The target, a pyridoxamine 5'-phosphate oxidase N-terminal domain-containing protein from Burkholderia: MNDRAPLTDDAIAFIREQAFLIVATADADGNSDCSYRGRQPRTDGSFEPLVDMPDRRTLVLPDFAGNNLFNTIGNLLVNPAIALLFVDFVRQTTWLVQGRATIDEDAGSRAHLWPDARRYVVVEVAQAQARADAALPPLVLA

The starting minibinder, 65 residues long: GLEELLERAENAIRTLDVENSPKKAGAEAELFLIAYMIENGMVKSKELQEQVEKEVKEHIEVLRS

Predicted starting complex, target first:
């Protein structure tokens, strides 16, 4: 493991605080799919983690039946490029994670985090960078 | 204005070349966020609108590279 891993302490701390992310992929012809995902609620009103970062080069997100990442997973089978954008409207900051993903079909591999996930998107992170000057408004409820 | 910026963002996402990369995937995600903000009335000030326009142009250039 080299000493310039893309998931720094600051990146990890920022990502852990977020409630949602934007995921972007494309098929073999370059047709895009973008969507956003929130945390899965538990029955006690708390929330499962948005993602897991088992080491400084790996980020994992779950796929659930019913609100699945169907287009995302279909794209990743033929084109592994992926981006994840984490957004904090209060701090007006984003963190962009870019890399290549594979699909882990072993639902049990991370059942301790996501008991109902049927599979996982496992991202090998190439870059993770913040934009403190992102064009975001302050969060204001309408 | 904002309607034109929304159209440009949405069109850029739809008209990708055949080779996608993590960098282009990043530009897609950024344009999606911008479209979301415009659609939800979150781009209210002239200053923010100008910043959004700059970022749309930047991300479109990435997608065209």
């Amino acid at each position: 493991m080299n000493d310039r891993a893309p998931l720094t302490d600051d990146a990890i701390a920022f990502i852990r605080e977020q409630a949602f992310l934007i995921v972007a992929t494309a098929d073999a012809d370059g047709n895009s799919d973008c969507s956003y995902r929130g945390r899965q609620p538990r029955t006690d009103g708390s929330f499962e983690p948005l993602v897991d970062m088992p080491d400084r080069r790996t980020l994992v997100l779950p796929d659930f039946a019913g609100n699945n990442l169907f287009n995302t997973i279909g794209n990743l089978l033929v084109n592994p490029a992926i981006a994840l954008l984490f957004v904090d409207f209060v701090r007006q900051t984003t963190w962009l994670v870019q890399g290549r993903a594979t699909i882990d079909e072993d639902a049990g591999s991370r059942a301790h985090l996501w008991p109902d996930a049927r599979r996982y998107v496992v991202v090998e992170v190439a870059q993770a960078q913040a934009r403190a000057d992102a064009a975001l408004p302050p969060l204001v409820l309408a | 204005g904002l309607e034109e910026l929304l159209e440009r963002a949405e069109n850029a996402i739809r008209t990708l070349d055949v080779e996608n990369s993590p960098k282009k995937a990043g530009a897609e995600a950024e344009l999606f966020l911008i479209a979301y903000m415009i659609e939800n009335g979150m781009v209210k000030s002239k200053e923010l609108q100008e910043q959004v326009e700059k970022e749309v142009k930047e991300h479109i250039e990435v997608l065209r590279s």

The site was a largely nonpolar stretch of target strands, including I22, A24, C34, A83, L85 and V87, bordered by loop residues F89 and A135 to P137. The binder laid helix 2 across the strands. The loop before that helix lay near target A26 and G30, while helix 3 met the target's A135 loop and formed a salt bridge from binder E55 to target R131. All structures here, and all gains, losses and ties, were computed rather than measured.

## Variant 1: N20->D + F32->L

In the starting design, the first incumbent, binder N20 touched target A26, and binder F32, in helix 2, rested against target I22, C34 and S35. The binder bearing both swaps was predicted to engage the target less tightly than the incumbent. It could not be placed reliably on the target. Losing the ring or adding a charge may have hurt, but the two effects could not be separated.

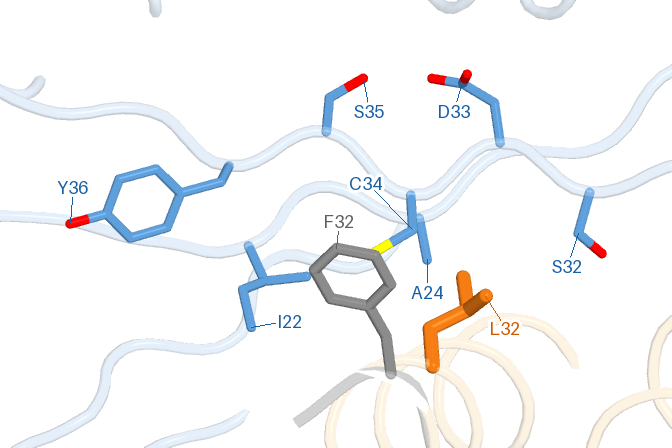
Binder F32->L, with the old side chain gray, the new one orange, and target residues including I22, C34, S35 and Y36 blue. Each close-up shows one of several predicted models, with close polar atoms joined by dashes; a bond that most other predictions lack is treated as absent in the text.

## Variant 2: F32->Y

This swap added a hydroxyl to the binder ring lying against target I22, C34 and S35. Upon F32->Y, the complex was expected to form less readily. No dependable model of it emerged, though a hydroxyl can be costly to bury without a hydrogen-bond partner.

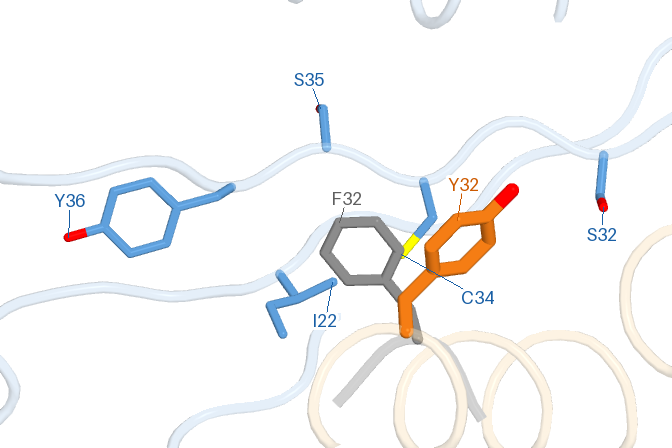
Binder F32->Y beside target I22, S32, C34, S35 and Y36.

## Variant 3: V52->L

Binder V52, in helix 3, only grazed target A135. The computed binding verdict on V52->L was a large improvement, and this variant became the incumbent. Leucine settled against A135, probably because its extra reach closed a gap. Elsewhere, binder A25 gained target A24, while binder I13, N20 and A29 lost their respective contacts with target S32, A26 and L85.

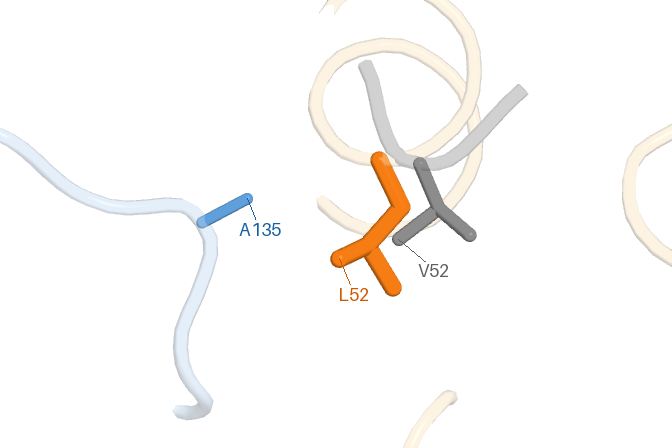
Binder V52->L beside target A135.

## Variant 4: D17->P

Binder D17 sat in the loop after helix 1, with no lasting target contact. In short, D17->P pushed predicted binding upward, and it joined L52 in the incumbent. Proline made no lasting contact either, but binder V18 and K24 now met target G30, and binder E28 reached target C34. Binder Q51 slipped off target A135. The benefit was plausibly indirect, with proline restricting the loop to a useful shape.

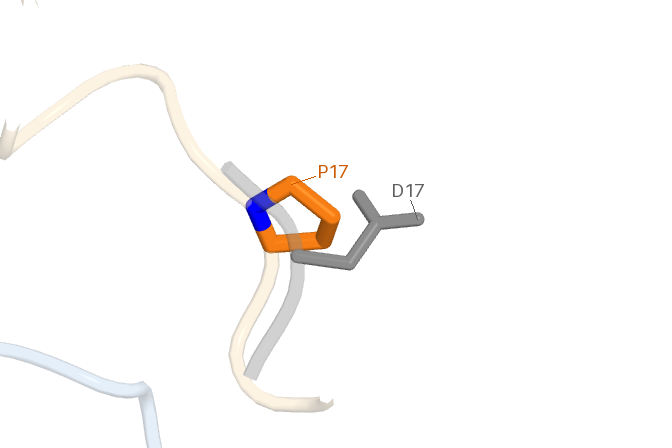
Binder D17->P, with no target residue near enough to be drawn.

## Variant 5: F32->Y

Tyrosine was now tried in the binder carrying P17 and L52, where F32 contacted target I22, C34, S35 and Y36. The model suggested that the swap left affinity lower than before. The new ring kept I22, C34 and S35 but lost target Y36, so the hydroxyl may have fitted this patch poorly. The binder's loop contacts also shifted: I13 regained its backbone hydrogen bond to target S32, P17 met target G30, V18 traded packing against target D29 and G30 for A26, and S21 lost a hydrogen bond to target N79.

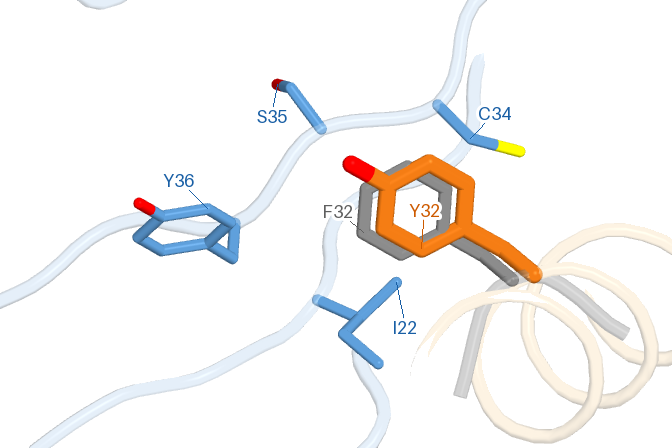
Binder F32->Y beside target I22, C34, S35 and Y36.

## Variant 6: E30->D + L33->E

In helix 2, binder E30 touched target L85 and made a salt bridge with target R131, while binder L33 nestled among target I22, L85, V87 and L136. The doubly swapped binder was predicted to engage the target far less tightly than the incumbent. Its placement was too uncertain to assign contacts. A carboxylate among nonpolar side chains was the likelier problem, although the shorter aspartate could also have strained the salt bridge.

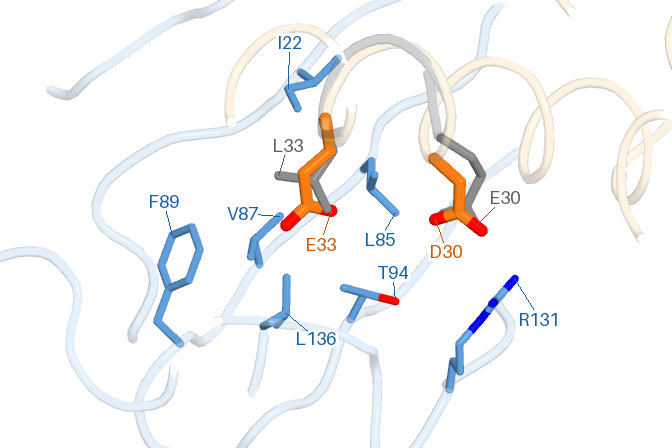
Binder E30->D + L33->E, laid onto the earlier design's pose, near target I22, L85, V87, R131 and L136.

## Variant 7: S21->Q

Binder S21, just before helix 2, made a hydrogen bond to target N79. Upon S21->Q, the complex was expected to form far less readily. Glutamine merely brushed target G30, N79 and A81. Binder P22, K24 and E28 lost packing against target A81, G30 and C34 respectively, though binder E55 gained some against target R131. The longer side chain may have wedged this end of the helix away.

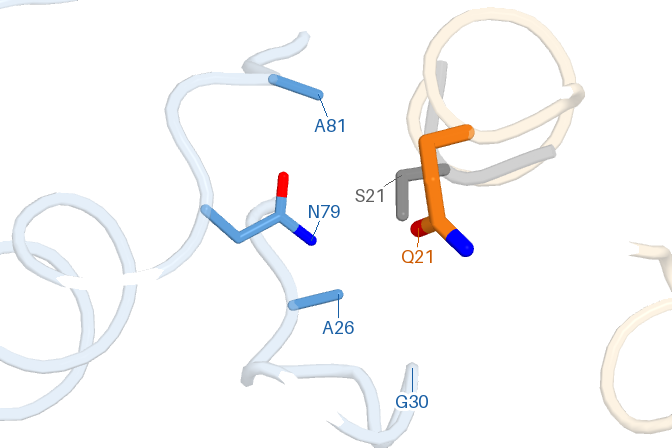
Binder S21->Q beside target A26, G30, N79 and A81.

## Variant 8: L33->M

Methionine replaced the binder leucine that touched target I22, L85, V87 and L136. The computed verdict was that binding worsened greatly. M33 kept target I22 and V87 and reached F89, but lost L85 and L136. Being nonpolar was apparently not enough, and the flexible, unbranched chain may have filled the space by L85 less well.

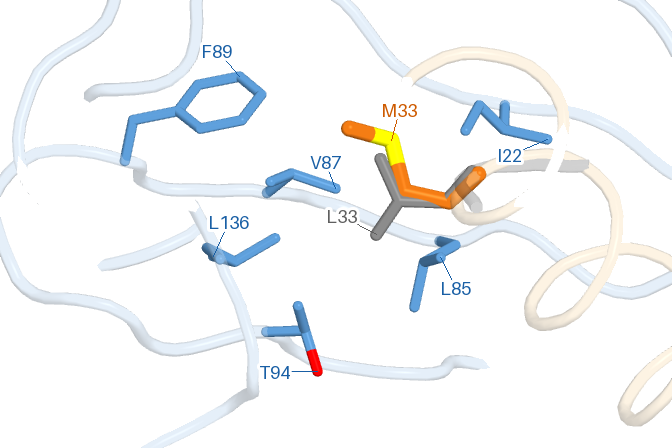
Binder L33->M among target I22, L85, V87, F89 and L136.

## Variant 9: K24->R + F32->M

Binder K24, in helix 2, leaned on target G30 and hydrogen-bonded to its backbone, while binder F32 covered target I22, C34, S35 and Y36. Put simply, the pair pushed predicted binding sharply downward. No trustworthy bound arrangement was found. The result fitted a need for the phenyl ring, but arginine could have contributed.

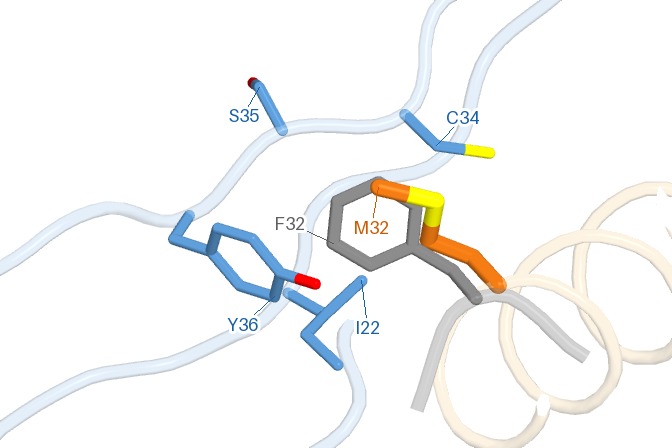
Binder F32->M beside target I22, C34, S35 and Y36.

## Variant 10: R8->K + L52->F

Binder R8, in helix 1, had no consistent target partner, and binder L52 rested on target A135. The model suggested that these swaps left affinity far lower than before. K8 stayed out of contact, F52 still touched A135, and the loop contacts shifted as in variant 5. The contacts did not explain the size of the drop. The ring may have been too bulky, but neither swap was tested alone.

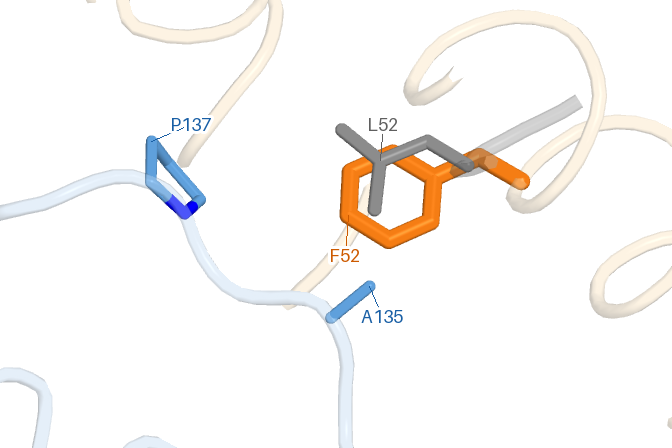
Binder L52->F beside target A135 and P137.

## Variant 11: E28->I

Binder E28, in helix 2, lay against target S32 and C34. The binder bearing E28->I was predicted to engage the target more tightly than the incumbent, and replaced it. Isoleucine kept those partners and added target A24, suggesting that a branched, nonpolar side chain suited this uncharged surface better than a carboxylate. The loop shift of variants 5 and 10 recurred, but having accompanied losses there, it was an unlikely explanation for the gain.

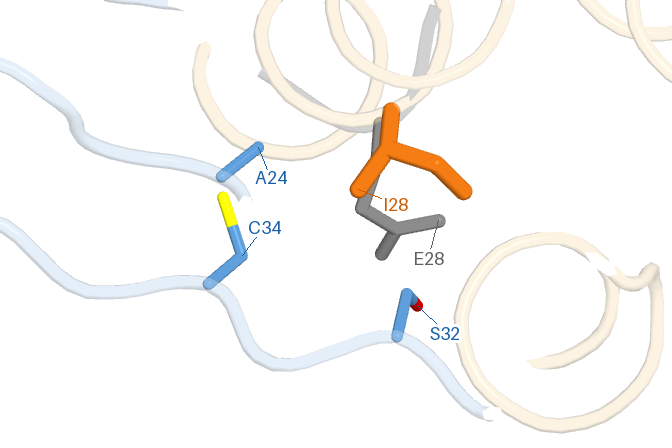
Binder E28->I beside target A24, S32 and C34.

## Variant 12: Q51->V

In the new incumbent, binder Q51 on helix 3 was again touching target A135. Upon Q51->V, the complex was expected to form far less readily. Valine kept that contact, but binder L48 lost target L136. This was a small change for so large a drop, and valine's weak preference for helices may have unsettled the segment.

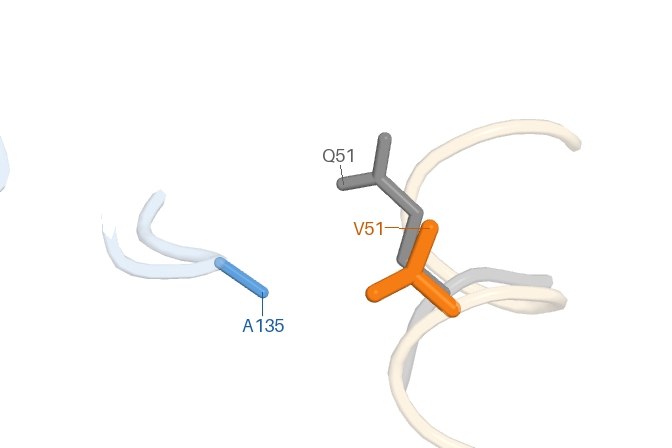
Binder Q51->V beside target A135.

## Variant 13: V18->S

The binder's loop residue V18 sat against target A26 and shared a backbone-to-backbone hydrogen bond with target G30. The verdict on V18->S was much worse predicted binding. The binder's position on the target became uncertain. Serine could in principle make the same backbone bond, so valine's nonpolar bulk probably helped seat the loop.

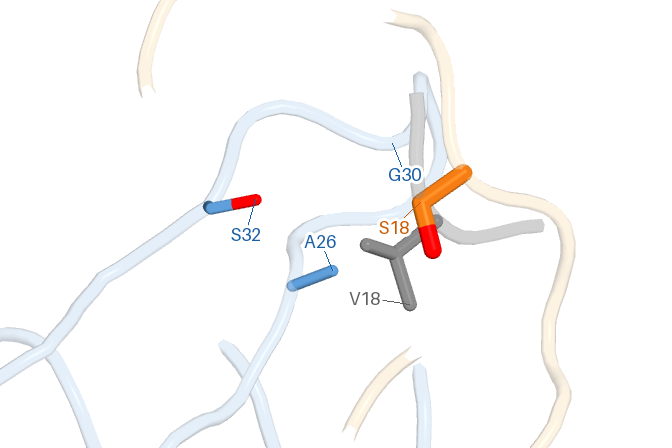
Binder V18->S beside target A26, G30 and S32.

## Variant 14: E19->G + Y36->M

Binder E19, in the loop, had no persistent target contact, and binder Y36, in helix 2, touched the target's own Y36. Together, the swaps pushed predicted binding upward, and both entered the incumbent. The backbone of G19 hydrogen-bonded to target N79, and M36 kept the contact with target Y36. Binder N20 lost a hydrogen bond to target R100, though its backbone was bonded to that residue in the resulting design. Glycine's flexibility may have let the loop approach N79, but the credit could not be assigned to either swap.

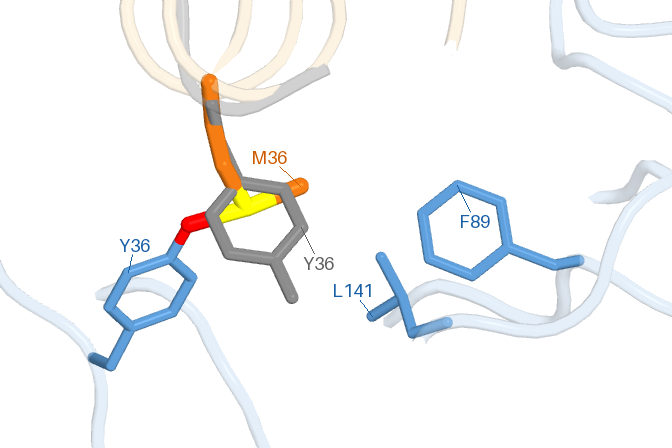
Binder Y36->M beside target Y36, F89 and L141.

## Variant 15: L33->F

Binder L33 now contacted target I22, L85 and V87. The model suggested that L33->F left affinity about where it was, and leucine stayed. Phenylalanine kept those partners and added target F89 and L136, but binder A29, F32 and M37 lost target L85, Y36 and F89 respectively. The larger ring seemed to gain its contacts at its neighbours' expense.

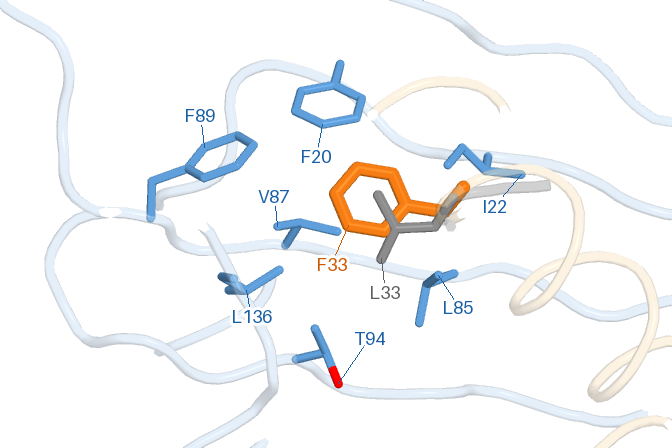
Binder L33->F among target I22, L85, V87, F89 and L136.

## Variant 16: L52->Q

Glutamine replaced the binder leucine lying against target A135. The binder bearing L52->Q was predicted to engage the target far less tightly than the incumbent. The complex could not be modelled with confidence. A polar amide was probably a poor match for the alanine's methyl group.

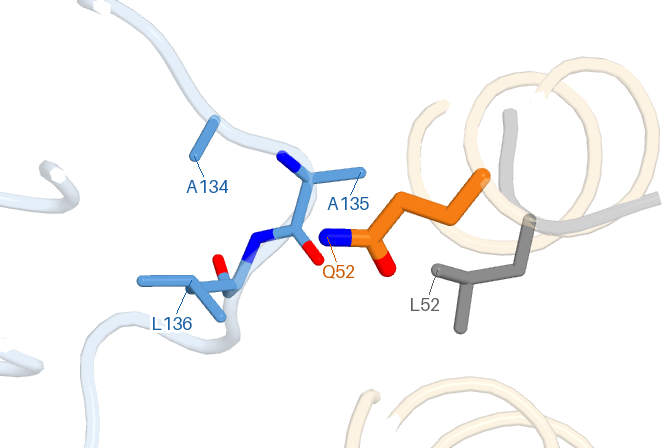
Binder L52->Q, laid onto the earlier design's pose, near target A134, A135 and L136.

## The resulting design and the target's preferences

The best design overall was variant 14, carrying D17->P + E19->G + E28->I + Y36->M + V52->L. Its predicted binding was far better than that of the start, and its interface was modelled with confidence.

Its sequence: GLEELLERAENAIRTLPVGNSPKKAGAIAELFLIAMMIENGMVKSKELQEQLEKEVKEHIEVLRS

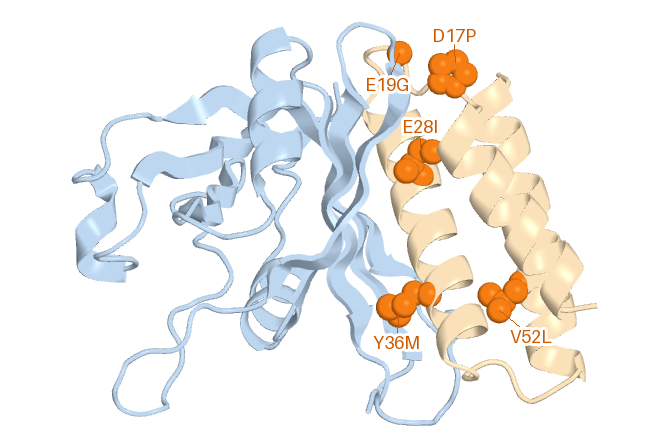
The whole final complex, with the target pale blue, the binder pale orange, and side chains that differ from the start as orange spheres.

The predictions favored a nonpolar face on binder helix 2: isoleucine at 28, phenylalanine at 32, and leucine or phenylalanine at 33, both of which reached target L85. On binder helix 3, they favored leucine at 52 and glutamine over valine at 51, both against target A135. In the binder's loop, they favored proline at 17, a nonpolar valine at 18 and a small serine at 21. Binder G19 and M36 were supported only as a pair.

The predictions argued against a hydroxyl on the binder's ring at 32, methionine at 33, the longer glutamine at 21, and the polar replacements at 18 and 52. Leucine or methionine at 32, a charge at 33 and a ring at 52 also fared poorly, though each came with a second swap. Overall, the modelled target preferred nonpolar side chains closely matched to its surface in size and shape.